# Designing a minibinder for Mpv17

The target is Mpv17, a mitochondrial inner membrane protein, here from tephritid fruit flies.

Target sequence: MSTSIRALITEGIRVGAIMGAGDALCQTWVENRELRNLDVNRMLRFASVGVVYVGPALKIWYGALDKIVSKSNPPMKRALKKMAIDQTAFAPAFIASLIGIFGLINGETTTVIKERFQNDYLSILSRNYMLWPAAQVINFSLVPLNYQVLYAQFVSLIWNTYLSMKLNDEQK

The site is largely helical and hydrophobic. It includes the target's A17, I18, A21, A24, L25, T28, W29, Y147, L150, F154 and L157, with the charged R14 among them and L35, L142 and P144 at the margins. The binder is a 69-residue miniprotein that meets it with two helices.

Starting binder: SKTKVLIAVLKLLIFQATEMYDEVKEDIEEEIESGEPPDYRLVLLKKALKKFISFLKSALRMAEEYAAQ

Computed backbone of the complex, before any changes:
Amino acid sequence: MSTSIRALITEGIRVGAIMGAGDALCQTWVENRELRNLDVNRMLRFASVGVVYVGPALKIWYGALDKIVSKSNPPMKRALKKMAIDQTAFAPAFIASLIGIFGLINGETTTVIKERFQNDYLSILSRNYMLWPAAQVINFSLVPLNYQVLYAQFVSLIWNTYLSMKLNDEQK
Amino acid sequence: SKTKVLIAVLKLLIFQATEMYDEVKEDIEEEIESGEPPDYRLVLLKKALKKFISFLKSALRMAEEYAAQ
Repeated sequence: MSTSIRALITEGIRVGAIMGAGDALCQTWVENRELRNLDVNRMLRFASVGVVYVGPALKIWYGALDKIVSKSNPPMKRALKKMAIDQTAFAPAFIASLIGIFGLINGETTTVIKERFQNDYLSILSRNYMLWPAAQVINFSLVPLNYQVLYAQFVSLIWNTYLSMKLNDEQK
Repeated sequence: SKTKVLIAVLKLLIFQATEMYDEVKEDIEEEIESGEPPDYRLVLLKKALKKFISFLKSALRMAEEYAAQ
């Protein structure tokens, strides 16, 4: 009971710190903002979403996956089944939820949020499938359950930084 | 400078990776004390984290050297 609640808080804090730091990196290295012009409120919104939503949601989800996929399966078959469920069911829903949550927390209107869904959702989901199936097979086969969220967040920071830099260069 | 932000991010990553390494090490020691061979995934993760931390520290050193110019 208390260990589960403590685990959710710990994962939330770890993810929140990474997400806030990731936004600071994005503002300075991708958006080329000077330190004096750093949008601290945006960093805090990213951190808050990490603490309240992303960390706990992933912790609960990976725990649920561990229960759903039978331990009687060989380890690699378990990992492939977890990846299939994660990438066909969870990832689409999770990406959709993030578009909505960040839209709302940024004060965007329902119309703007709908436009992001119409214009960007499939592109974001497609780019997700460039990396995450492989990354999650490694996660679910080689990373013990208690460490899966932090693994995912390290990978996410590196991937999102890379993708942001690549997209910024292409627009030039 | 934006290098200062990169340095801060690298320090955060090193801190969290080191915390994770210590937790994995404790889990391995606990399994050994219980008389069981440790989970091979924990052993692999410990080795991978050691290499990851070394990489991050090298990246931090390079970022600090660049910032000192």

All structures here are models, so every effect on binding is a prediction, not a measurement. Substitutions always refer to the binder, and each candidate is built from and compared with the reference, the best design so far.

## 1. D27N, Y40E, R41F, F52K

Binder D27 hydrogen-bonds to target Y147. On the second helix, Y40 grazes target S141, R41 lies against target L142 and P144, and F52 meets target F154. What would you anticipate for binding with these four substitutions?

Result: A large predicted decline, with no reliable pose. Placing a charged lysine beside a hydrophobic ring may contribute, but the four effects cannot be separated.

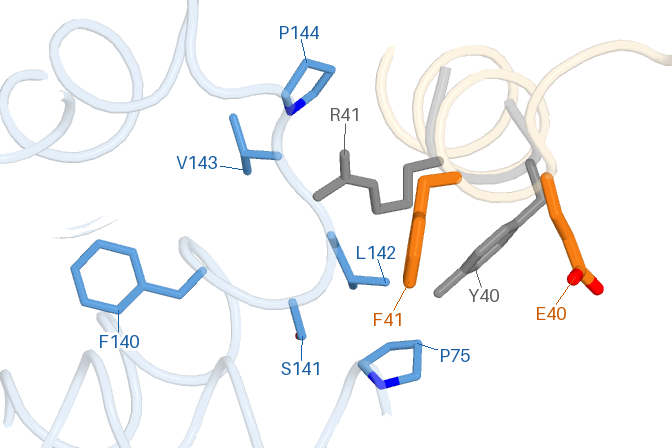
R41F and Y40E near target S141, L142 and P144, with old side chains gray, new ones orange and target residues blue. Here and below, any dashes link polar atoms that lie close in one sampled model; a bond that most other predictions lack is treated as absent in the text.

## 2. L12V, L13I, M20V, R41L

Binder L12 touches target A17, L13 touches target F154 and L157, M20 touches target Y147 and L150, and R41 touches target L142 and P144. Does this variant gain or lose predicted affinity?

Result: It loses a great deal, and its placement is uncertain. Valine and isoleucine branch close to the backbone, so they may reach less far and suit the helix less well.

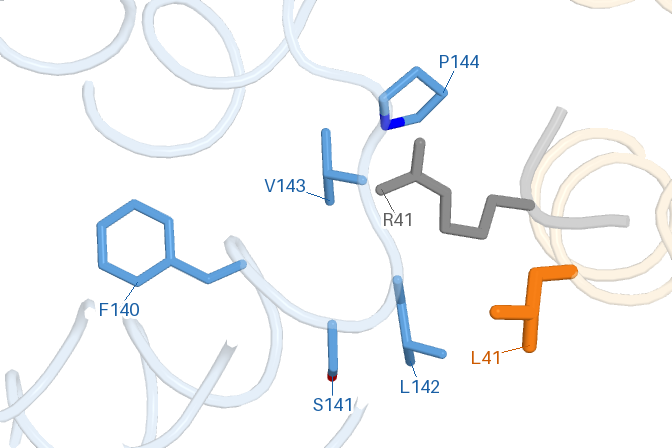
R41L beside target L142 and P144.

## 3. Q16Y, D27I, Y40T, L42W

Binder Q16 hydrogen-bonds to the backbone of target R14 and packs against R14, I18 and F154. Binder D27 bonds to target Y147, Y40 brushes target S141, and L42 rests on target P144. Do these substitutions reduce predicted binding?

Result: Yes, sharply, and no dependable complex emerges. Losing the hydrogen-bonding groups of Q16 and D27 is one plausible cause.

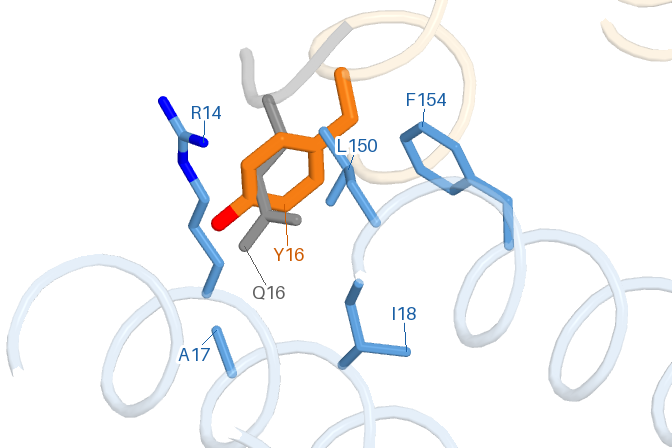
Q16Y among target R14, I18 and F154.

## 4. S1M, Q16V, D27F

Binder S1 only skims target L35, while Q16 and D27 hydrogen-bond to target R14 and Y147, respectively. What would you expect from making all three nonpolar?

Result: A steep predicted decline, without a convincing pose. Neither valine nor phenylalanine has a side chain that can hydrogen-bond, so even this oily site may need polar anchors.

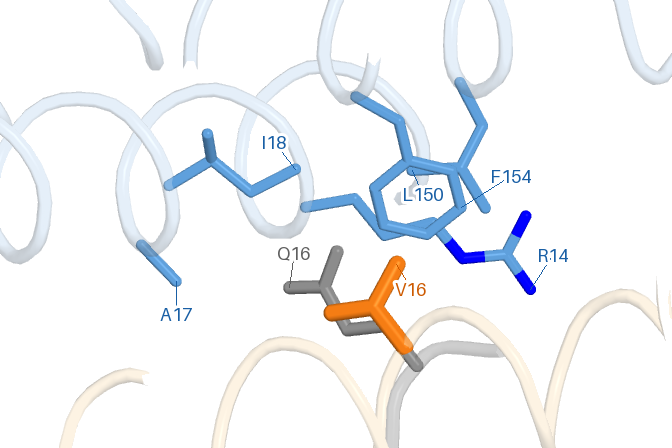
Q16V, overlaid on the reference pose, near target R14, I18 and F154.

## 5. L6M, E19A, L42R

Binder L6 packs against target L25 and W29, E19 forms a salt bridge with target R14, and L42 contacts target P144. Is modeled affinity gained or lost?

Result: It is lost. Binder M6 keeps both partners, but A19 makes no lasting contact, R42 only grazes target P144, and binder R41 slips off that proline. The missing salt bridge and thinner packing may both matter.

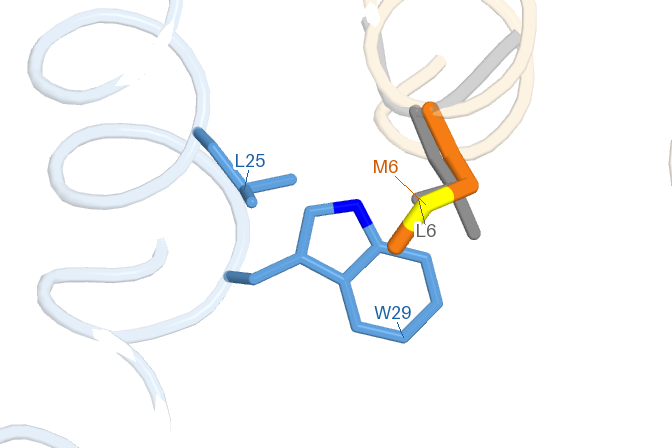
L6M against target L25 and W29.

## 6. K4E, E23M

Binder K4 lightly touches target L35. Binder E23 forms a salt bridge with target R14, packs against target Y147 and shares a backbone hydrogen bond with it. Does this pair weaken predicted binding?

Result: Yes, it weakens it, and the pose is unreliable. A charge is reversed and another removed, with no trustworthy contacts to show which matters.

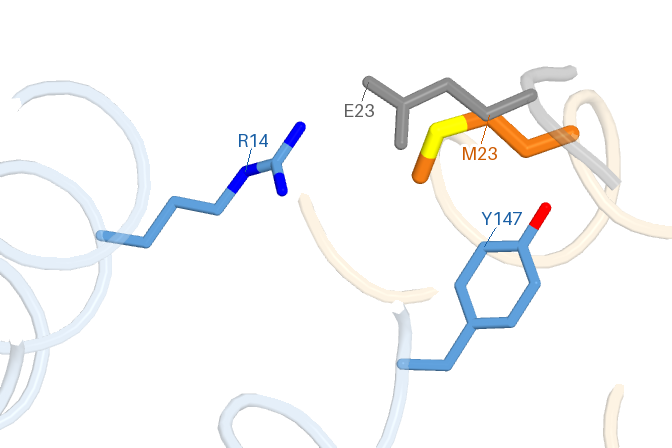
E23M near target R14 and Y147.

## 7. E19D, K51R

Binder E19 pairs with target R14, while K51 has no regular partner on the target. What outcome would you anticipate from two charge-preserving substitutions?

Result: A predicted decline. Binder D19 keeps the salt bridge and R51 stays clear of the target, so the contacts do not explain it. Aspartate's shorter reach and lower helix propensity are possible causes.

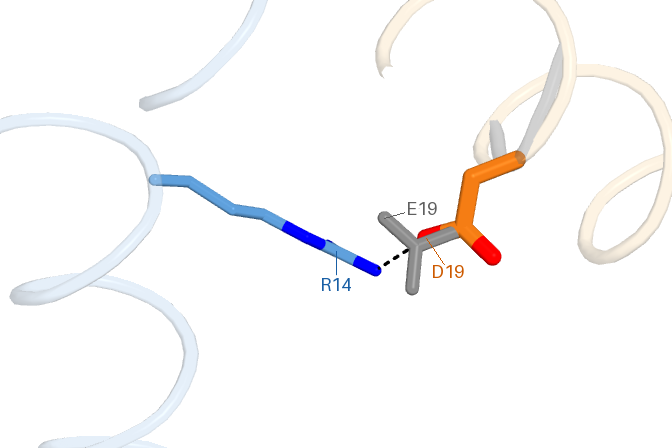
E19D beside target R14.

## 8. K2R, L12G, L13G, F52Q

Binder K2 packs against target T28 and W29, with a backbone hydrogen bond to W29. Binder L12 covers target A17, L13 covers target F154 and L157, and F52 also meets F154. Does predicted affinity rise or fall?

Result: It falls far, leaving no credible pose. Adjacent glycines probably loosen the helix while stripping away hydrophobic contact.

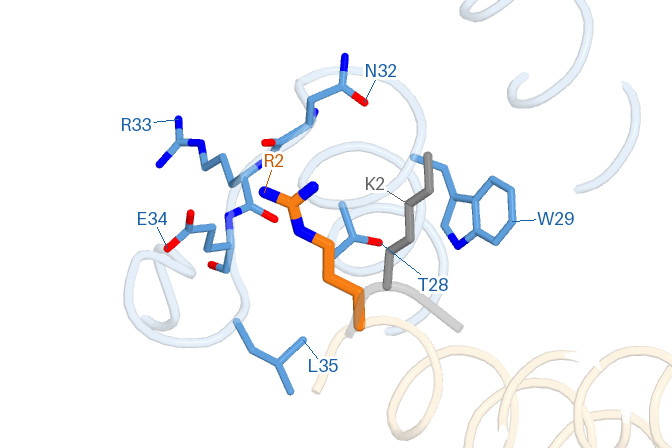
K2R, overlaid on the reference pose, near target T28 and W29.

## 9. E23Q, V24A

Binder E23 has a salt bridge to target R14, and both E23 and V24 make packing contacts and backbone hydrogen bonds with target Y147. Do these substitutions reduce predicted binding?

Result: No, they increase it, and this candidate becomes the reference. Binder Q23 keeps only its packing on target Y147, binder A24 keeps both interactions, and binder L42 now reaches that ring too. The smaller alanine may let the tyrosine settle between the helices, and the salt bridge from position 23 appears dispensable.

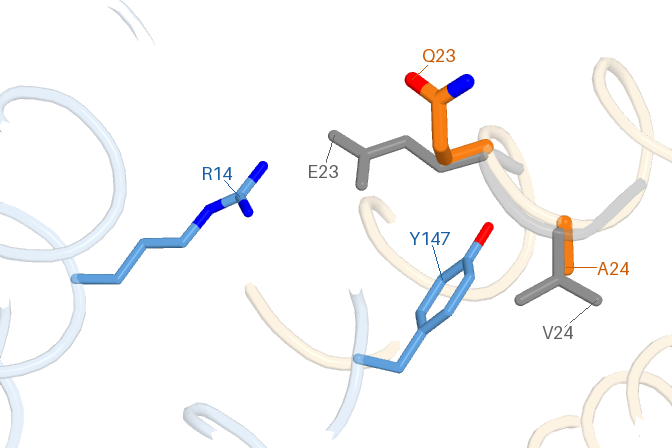
E23Q and V24A near target R14 and Y147.

## 10. K2E, L12I, A24L, F52H

Binder K2 touches target T28 and W29, L12 touches target A17, binder A24 sits against target Y147, and F52 meets target F154. What would you expect of this combination?

Result: A large predicted decline, with no secure pose. Leucine may crowd target Y147, though any of the other substitutions could be responsible.

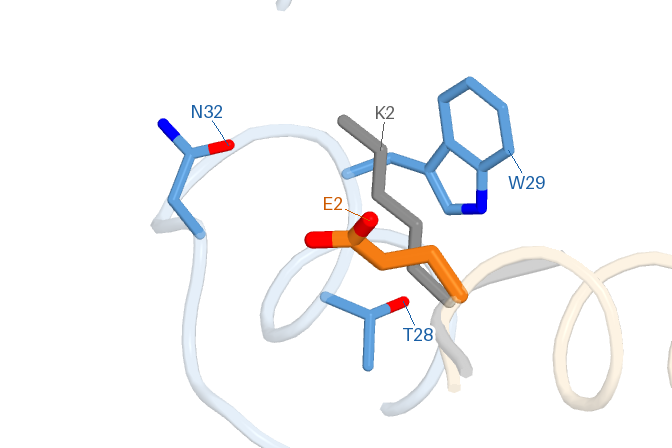
K2E, overlaid on the reference pose, near target T28 and W29.

## 11. Q23M, D39E, L49A

Binder Q23 packs against target Y147, while D39, in a loop, and L49 make no sustained target contact. Does this variant gain or lose predicted affinity?

Result: It gains, and all three substitutions carry forward. Binder M23 packs against target Y147 and L150 and restores the backbone hydrogen bond to Y147. Binder L44 picks up target L142, while E39 and A49 remain uninvolved.

Flexible, nonpolar methionine plausibly suits this patch. It also appears in candidate 6, alongside K4E and with valine at position 24, so its value may depend on context.

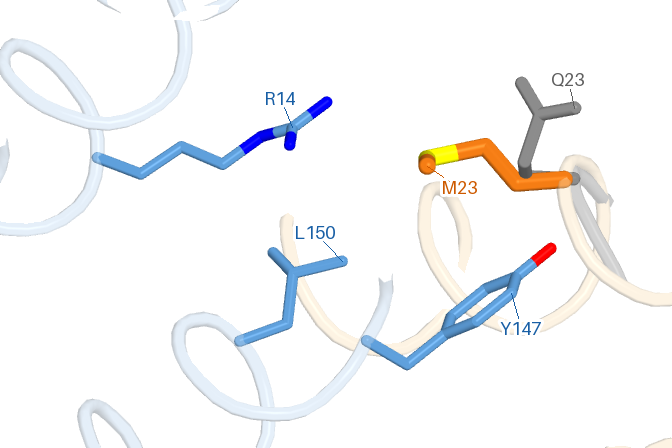
Q23M near target R14, Y147 and L150.

## 12. R41E, L44F

Binder R41 lies along target L142 and P144, and L44 touches the same leucine. Does this pair lower predicted binding?

Result: Yes, greatly. Both new residues keep those partners and binder V5 gains target L35, but binder A24 loses its packing on target Y147. The reversed charge or the bulkier ring may shift the binder, although these small contact changes hardly explain so large a drop.

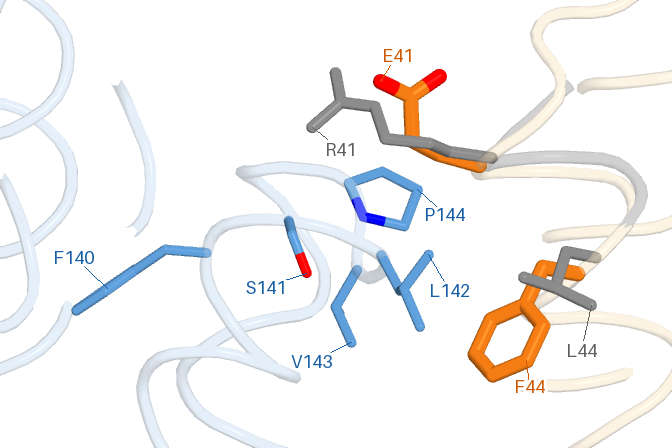
R41E and L44F beside target L142 and P144.

## 13. E31Q, S34A, Y40W, K51R

In the reference, none of these four binder residues contacts the target consistently. What outcome would you anticipate from replacing them?

Result: A predicted improvement, giving a new reference with all four substitutions. Only W40 gains a contact, against target L142, and its broad ring may extend the hydrophobic interface. The others could act indirectly, so tryptophan cannot take sole credit.

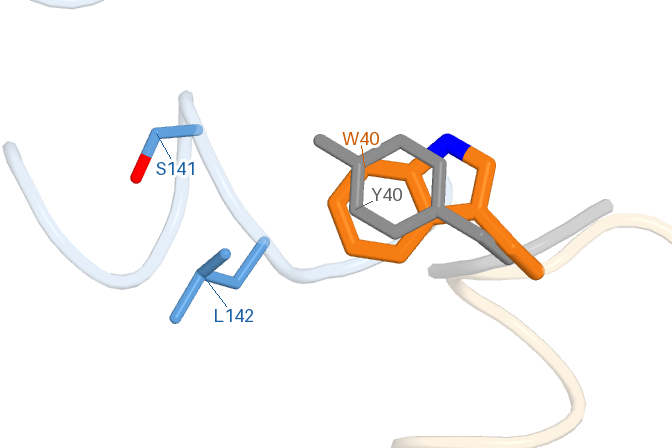
Y40W beside target S141 and L142.

## 14. K4G, M23F, L42Y, F52L

Binder K4 now packs against target L35, M23 against target Y147 and L150, L42 against target Y147, and F52 against target F154. Is modeled affinity gained or lost?

Result: Much of it is lost. Binder G4 releases target L35, F23 keeps target Y147 but loses L150, and L52 scarcely reaches target F154. Binder Y42 moves to target P144, which binder L45 also picks up. Farther away, binder V9 loses target L25 and L157, and Q16 loses a hydrogen bond to target Q153, suggesting that the whole binder sits differently.

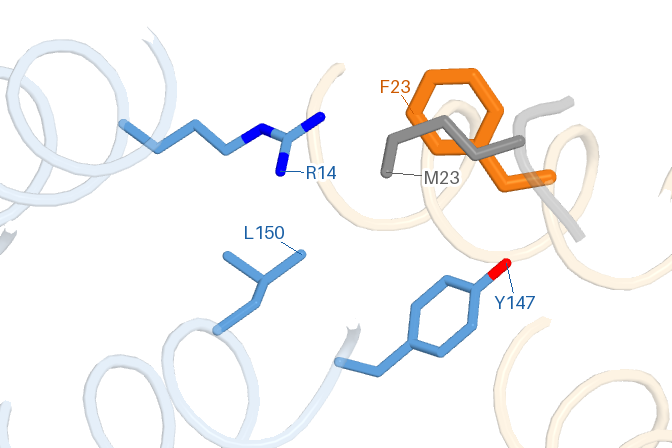
M23F near target R14, Y147 and L150.

## 15. V9W, E19Q, A24I, L45M

Binder V9 nestles among target A21, L25 and L157, E19 pairs with target R14, and binder A24 and L45 both contact target Y147. Do these substitutions reduce predicted binding?

Result: Yes, severely, and the pose is in doubt. Tryptophan and isoleucine may overfill snug spaces, while glutamine cannot form the salt bridge.

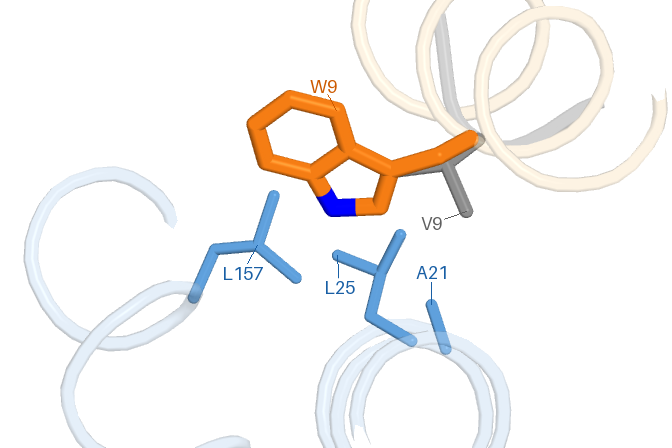
V9W, overlaid on the reference pose, among target A21, L25 and L157.

## 16. K2S, V5Q, Q16N

Binder K2 contacts target T28 and W29, and V5 contacts target A24, T28 and L35. Binder Q16 hydrogen-bonds to target Q153 and the R14 backbone while packing against I18 and F154. What would you expect here?

Result: A large predicted decline, with no reliable placement. Serine and glutamine may cover the hydrophobic surface poorly, and asparagine may be too short for the bonds Q16 makes.

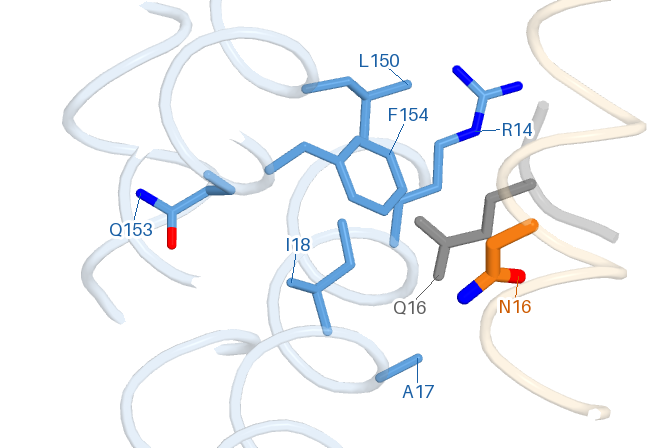
Q16N among target R14, I18, Q153 and F154.

## The final design

Candidate 13 is the best overall, with a confidently modeled interface and predicted binding far better than the start. It carries E23M, V24A, E31Q, S34A, D39E, Y40W, L49A and K51R.

Final binder: SKTKVLIAVLKLLIFQATEMYDMAKEDIEEQIEAGEPPEWRLVLLKKAAKRFISFLKSALRMAEEYAAQ

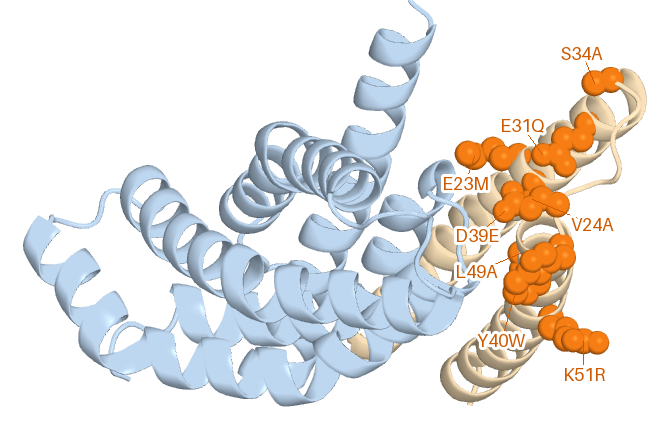
The final complex, with the target pale blue, the binder pale orange and side chains that differ from the start as orange spheres.

## What does this target want from a binder?

Because every candidate combines substitutions, preferences at single positions are inferences. The predictions favor a hydrophobic stripe on the binder's first helix, made of V5, L6, V9, L12, L13 and M20, with K2 lying against target W29 and F52 reaching from the second helix to target F154. They also favor three polar anchors: binder Q16 to target Q153 and the R14 backbone, binder E19 to the target R14 side chain, and binder D27 to target Y147.

Around target Y147, the favored binder has a flexible methionine at 23, a small alanine at 24, and leucines at 42 and 45. Binder W40, R41 and L44 cover the target's L142 edge.

The predictions argue against glycines in the first helix, bulky residues at binder positions 9 and 24, shortening or replacing the polar anchors, and giving up the aromatic ring at 52.